# Fitting a helical minibinder to a DUF934 protein

A binder at this site on a DUF934 domain-containing protein from Gammaproteobacteria had a mixed chemical problem to solve. Leucines and phenylalanines lay beside acidic loops and exposed backbone, so covering the greasy surface risked taking water away from polar groups. All structures here were computed, and every binding outcome was inferred from them rather than measured.

Target: MPALVKNQEIVADDWLLVDTISDYVPDNAIVPFEHIHSTQATAAWIEGDCEIEEAGEQLARLDLVAVNFPAFADGRGLSAATLLRNRFEFKGELRAIGEIQPDLTPFMRRCGFDAFVLADERAAATAIQCMSSMSDFYQGSVIQPQPPYLRNRST

Starting binder, 83 residues: GFEEELDRVVEELLRYLRERVSDGAEYMKMYRIIAFLRSALAYNMKRLKRLDPELFEREKEAALRSFRNLIKREIDRYVASLQ

The binder met the target through its second and third helices. Each variant was compared with the parent sequence, meaning the best design up to that point.

## The hydrophobic patch and its borders

The first variant changed isoleucine 33 to phenylalanine, phenylalanine 36 to arginine and leucine 70 to isoleucine. Ile33 had touched target Leu104 and Phe107, Phe36 a pocket including target Phe69, Leu78 and Met108, and Leu70 target Tyr138 and Val142. Predicted binding was far looser, and no reliable pose emerged. Burying arginine's charge was a plausible cause, though not an isolated one.

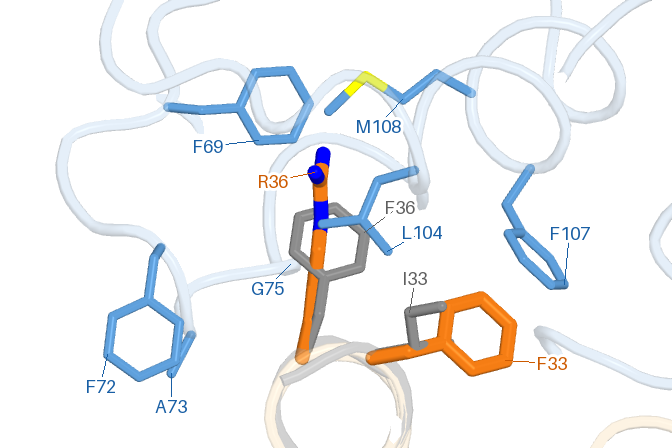
Phenylalanine 36 to arginine and isoleucine 33 to phenylalanine, overlaid on the parent pose near target Phe69 and Phe107, with old side chains gray, new ones orange and target residues blue. Dashes in these pictures mark polar contacts in a single prediction; the text counts only contacts that most of the models share.

On helix 3, leucine 70 to tryptophan came with arginine 73 to tyrosine. Leu70 had rested on target Tyr138 and Val142, while Arg73 grazed Tyr138. This variant was predicted to bind more loosely. Trp70 reached target Phe107, Arg110 and Val142, and Tyr73 met target Phe137, contacts that did not explain the loss.

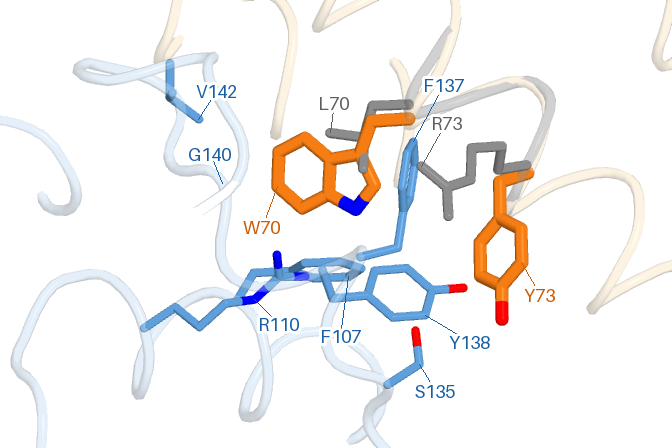
Leucine 70 to tryptophan and arginine 73 to tyrosine, near target Phe107, Phe137 and Tyr138.

Next came alanine 40 to glycine, tyrosine 43 to histidine and serine 66 to arginine. Ala40 had sat against target Gly75 and Leu78, Tyr43 against target Asp49 and Arg76, and Ser66 just within reach of target Val142. With these changes the complex was expected to be more stable, and all were carried forward. His43 kept its neighbours but lost a hydrogen bond to the target's Asp49 backbone. Arg66 bonded to the backbone of target Pro145, and binder Arg50 paired with target Glu53. Gly40 made only glancing contact, perhaps letting the helix settle closer.

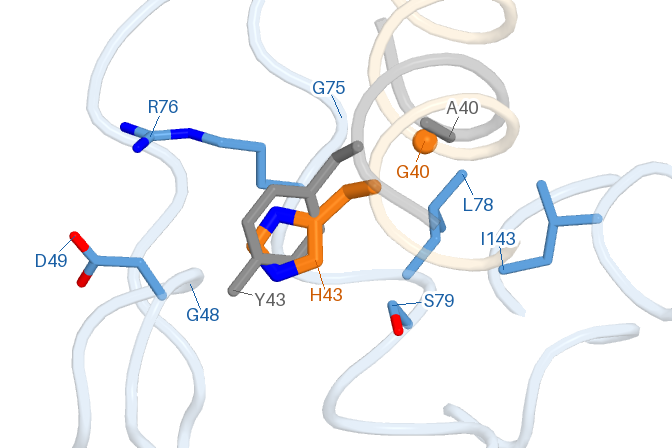
Tyrosine 43 to histidine and alanine 40 to glycine, near target Asp49, Gly75 and Arg76.

Alanine 35 to leucine accompanied glutamate 59 to tyrosine. Ala35 had brushed target Ala73, and Glu59 had lain against target Pro145 and Gln146. Introduced together, they impaired modelled binding. Leu35 leaned on that alanine, but Tyr59 found no lasting partner, which may have outweighed it.

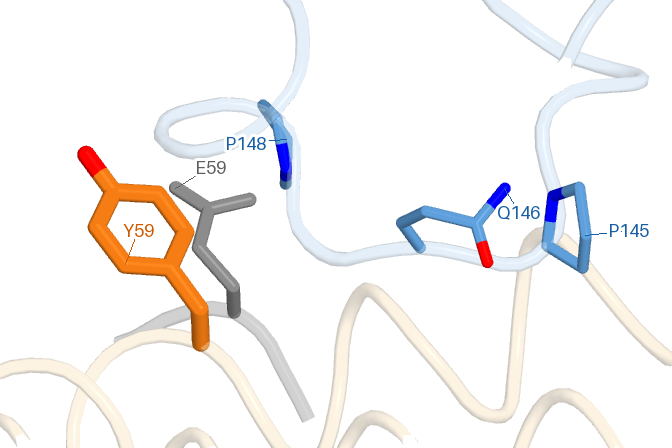
Glutamate 59 to tyrosine, beside target Pro145 and Gln146.

Phenylalanine 36 to glutamine and histidine 43 to glutamate replaced the pocket's occupant and the neighbour of target Asp49 and Arg76. The resulting complex was predicted to be far looser and could not be placed with confidence. Glutamine probably suited the greasy pocket poorly, and glutamate may have repelled the target's aspartate.

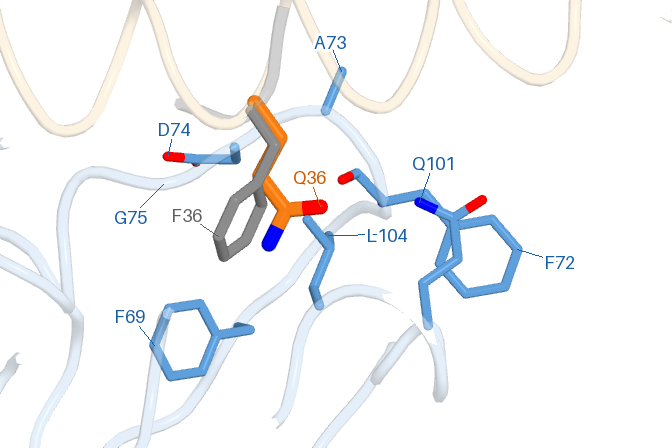
Phenylalanine 36 to glutamine, overlaid on the parent pose near target Phe69 and Leu104.

## Around target Ser79, Phe107 and Val142

Another variant changed asparagine 44 to tryptophan and asparagine 69 to aspartate. Asn44 had hydrogen-bonded to target Ser79 and the Ile143 backbone, whereas Asn69 had no regular partner. The pair helped predicted binding and entered the parent sequence. Trp44 spread across target Ser79, Thr82, Leu83 and Ile143, while binder His43 and Arg47 gained hydrogen bonds to that serine. Asp69 stayed out of contact, making burial of the broad indole the likelier explanation.

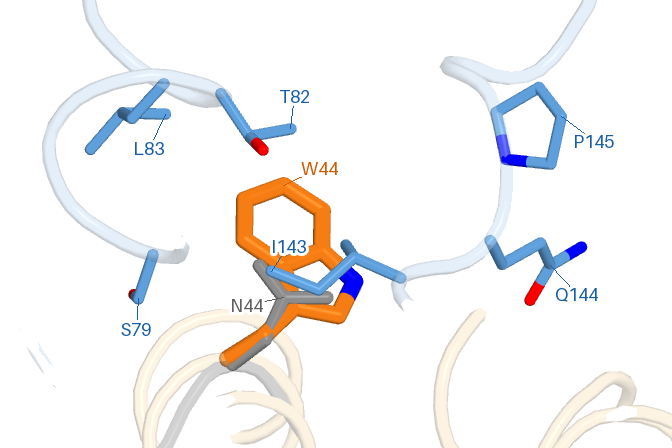
Asparagine 44 to tryptophan, near target Ser79, Thr82, Leu83 and Ile143.

Leucine 37 to valine and leucine 70 to valine altered side chains that both touched target Phe107 and Val142. Computed binding was much looser. Val37 kept only the phenylalanine, Val70 disengaged, and binder Glu74 lost target Phe107. Valine was probably too short to span the gap.

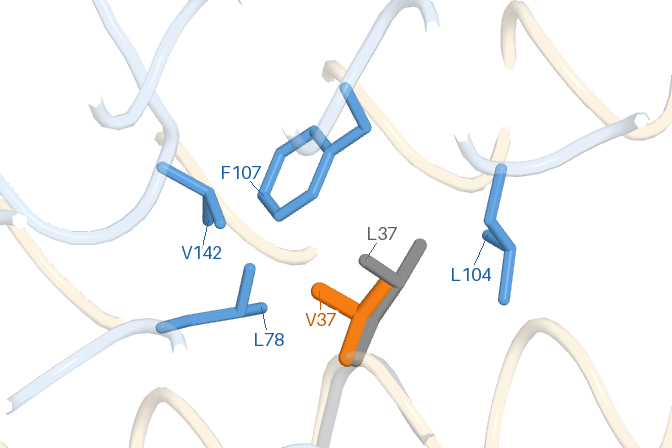
Leucine 37 to valine, near target Phe107 and Val142.

Leucine 41 to phenylalanine came with glutamate 74 to histidine. Leu41 had skimmed target Val142 and Ile143, and Glu74 had rested on target Phe107. The variant was predicted to bind far more loosely. The binder shifted, leaving Phe41 without steady contact and His74 grazing target Met134, and binder Lys29 lost its salt bridge to target Asp103. Either new ring could have disturbed the seating.

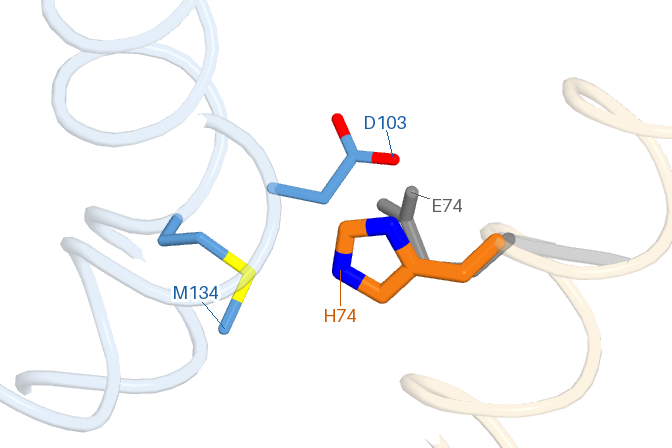
Glutamate 74 to histidine, with the old binder overlaid on the new pose near target Asp103 and Met134.

Glycine 40 to histidine was paired with tryptophan 44 to tyrosine. Gly40 had lightly touched target Gly75, Leu78 and Ser79, next to the patch under Trp44. With both changes, the complex was expected to be much less stable. Tyr44 retained that patch and His40 reached target Leu78 and Cys111, but binder Phe36 lost target Gly75, and binder His43 its bond to target Ser79. Bulk at position 40 may have propped the helix up.

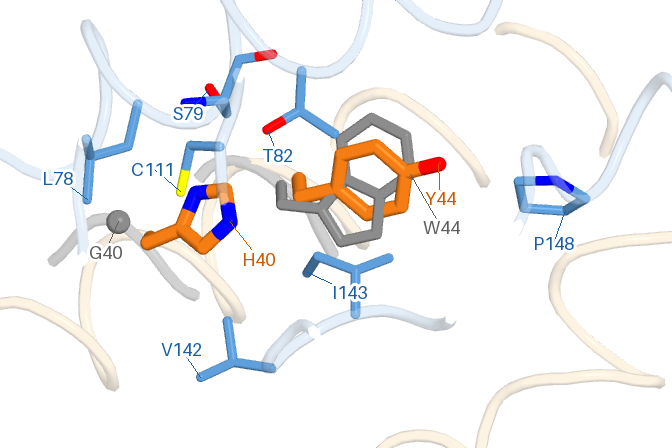
Tryptophan 44 to tyrosine and glycine 40 to histidine, near target Leu78, Ser79 and Cys111.

Glycine 40 to asparagine, at the same close approach, came with glutamate 74 to tryptophan, where Glu74 had touched target Phe107. Together they greatly impaired predicted binding. Asn40 met target Gly75 and Leu78, Trp74 turned to target Phe137, and binder Phe36 lost target Met108. Crowding again seemed plausible, though the tryptophan could have contributed.

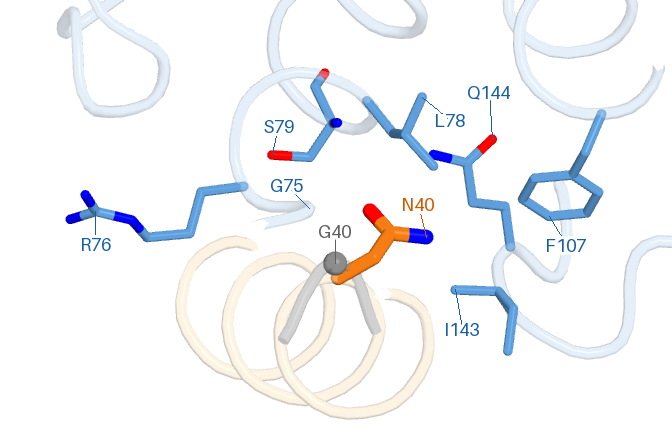
Glycine 40 to asparagine, near target Gly75 and Leu78.

## The acidic loops

Alanine 35 to valine accompanied leucine 51 to tyrosine. Ala35 had grazed target Ala73, and Leu51 had touched target Glu53 and Leu83. The complex bearing both was predicted to be tighter, and this became the parent sequence. Val35 packed against target Ala73, Tyr51 kept target Glu53, and binder Ile33 gained target Phe107, although binder Arg50 lost its Glu53 salt bridge. Snugger packing may have paid for that loss.

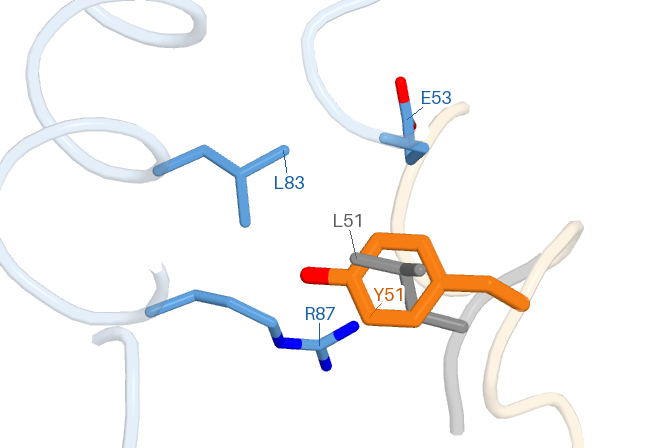
Leucine 51 to tyrosine, near target Glu53, Leu83 and Arg87.

Serine 39 to aspartate, arginine 66 to lysine and leucine 70 to phenylalanine followed. Ser39 had touched target Asp74 and bonded to the Gly75 backbone, Arg66 lay on target Gln144, and Leu70 now only skimmed target Phe107 and the Val142 loop. The combination hurt modelled binding. Phe70 added packing and Lys66 lost contact. Asp39 kept the hydrogen bond but sat near target Asp74, suggesting charge repulsion.

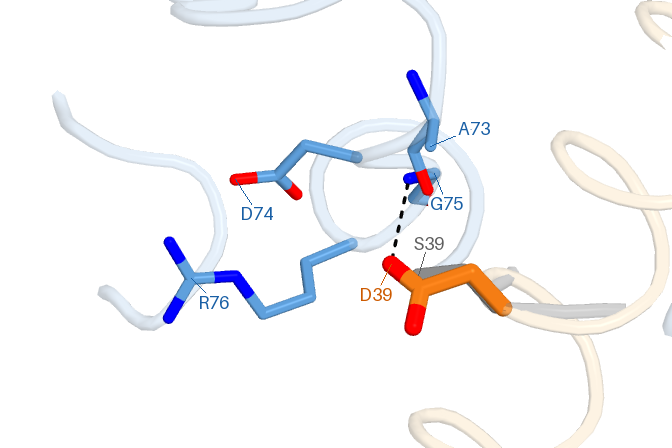
Serine 39 to aspartate, beside target Asp74 and Gly75.

Histidine 43 to threonine came with arginine 77 to proline. His43 had touched target Asp49 and Arg76 and bonded to Ser79, while Arg77 brushed the target around Met134. Predicted binding was far looser. Thr43 lost the aspartate contact and the hydrogen bond, and Pro77 touched nothing consistently. Threonine probably lacked reach, and proline may have distorted helix 3.

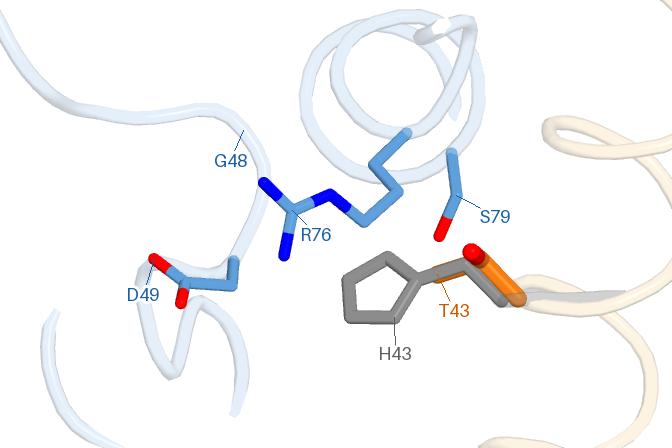
Histidine 43 to threonine, near target Asp49, Arg76 and Ser79.

Next were leucine 41 to tryptophan, arginine 47 to asparagine and arginine 66 to lysine. Leu41 had grazed target Val142, and Arg66 had touched target Gln144. Arg47 had paired with target Glu53 and bonded to target Ser79 and the Gly48 and Cys50 backbones. The variant was predicted to bind much more loosely. In a shifted pose, Trp41 met target Pro145, Lys66 disengaged, and Asn47 scarcely reached target Ser79 and Leu83. Losing arginine's polar network was a likely contributor.

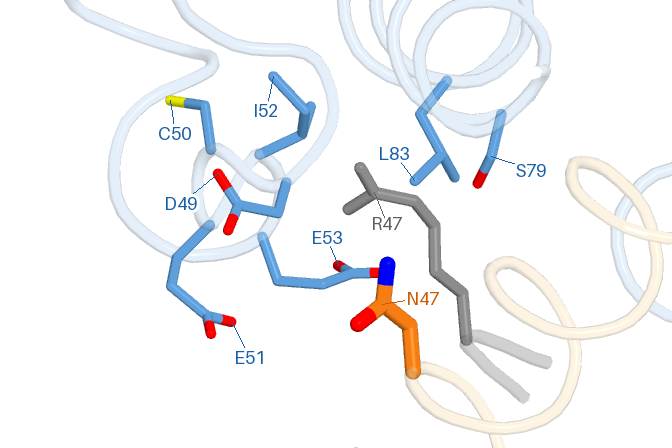
Arginine 47 to asparagine, near target Cys50, Glu53 and Ser79.

## The pocket and the rim near target Asp103

Lysine 29 to arginine accompanied leucine 70 to phenylalanine. Lys29 had touched target Asp103, and Leu70 had skimmed target Phe107 and Val142. With both, the complex was expected to be about as stable as before, and the parent sequence stayed. Arg29 formed a salt bridge with that aspartate, and Phe70 packed against target Phe107, Tyr138 and Val142. Contacts lost by binder Arg66 and Glu74 may have offset these gains.

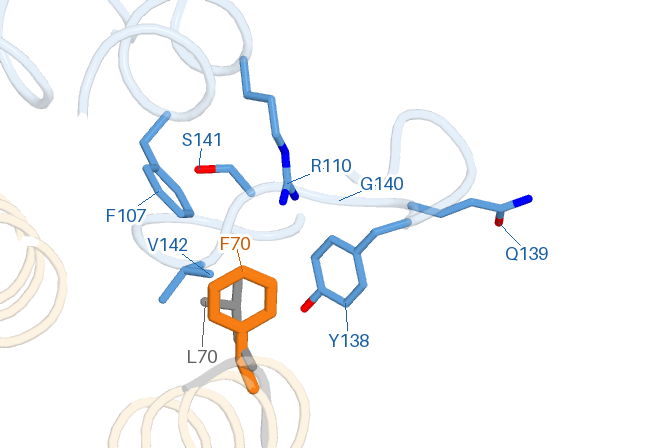
Leucine 70 to phenylalanine, near target Phe107, Tyr138 and Val142.

Phenylalanine 36 to glutamate came with arginine 50 to leucine. Phe36 had filled the pocket, and Arg50 had paired with target Glu51. These changes severely impaired predicted binding, leaving no dependable pose. As with arginine and glutamine, a polar group at position 36 probably could not replace the buried ring.

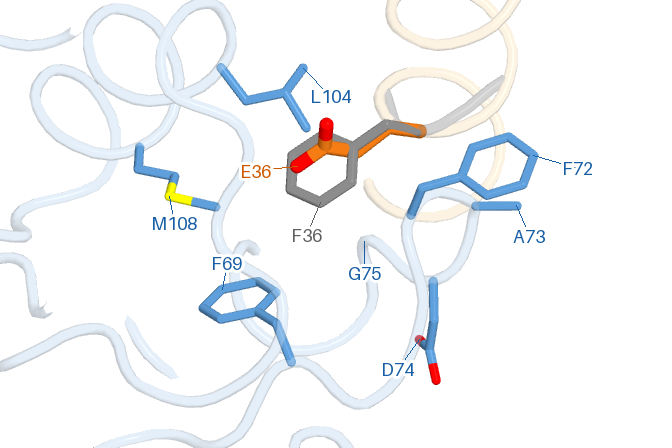
Phenylalanine 36 to glutamate, overlaid on the parent pose near target Phe69, Leu104 and Met108.

Arginine 18 to proline was paired with arginine 32 to lysine. Arg18, on helix 1, had no steady partner, and Arg32 had lain on target Phe72. Predicted binding hardly changed, and neither was kept. Lys32 retained that contact and bonded to target Gln101, while Pro18 remained off the interface. Either long basic side chain apparently served at position 32.

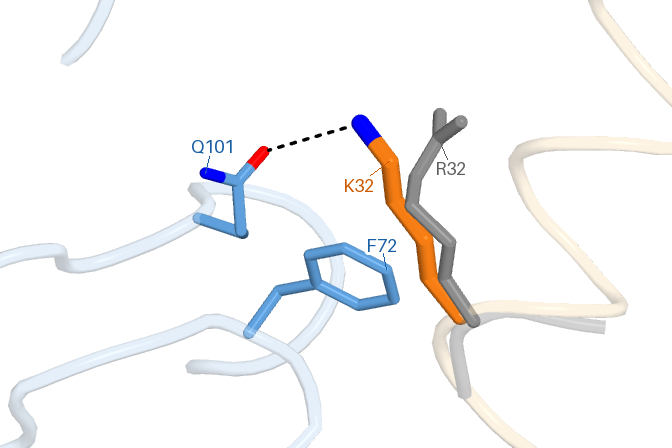
Arginine 32 to lysine, beside target Phe72 and Gln101.

## The whole interface

The best design carried Val35, Gly40, His43, Trp44, Tyr51, Arg66 and Asp69. It was predicted to bind far better than the start, with a confidently modelled interface.

Final binder: GFEEELDRVVEELLRYLRERVSDGAEYMKMYRIIVFLRSGLAHWMKRLKRYDPELFEREKEAALRRFRDLIKREIDRYVASLQ

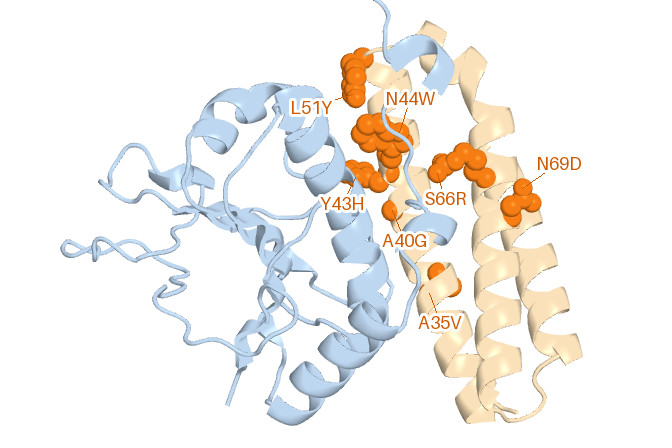
The final complex, with the target pale blue, the binder pale orange and side chains differing from the start as orange spheres.

The predictions favored an interface carried by binder helix 2, although grouped changes left individual contributions uncertain. They favored aromatic Phe36 in the pocket, hydrophobic Ile33 and Leu37 beside it, tiny Gly40 at the close approach and broad Trp44 over target Thr82 and Leu83. Toward the acidic loops, they preferred neutral hydrogen-bonding groups at binder positions 39 and 43 and a long, positive Arg47. They disfavored variants with polar residues at binder position 36, bulk at 40 or 41, an acid at 39, shorter side chains at 37, 43 or 47, or rings replacing Glu59 or Glu74.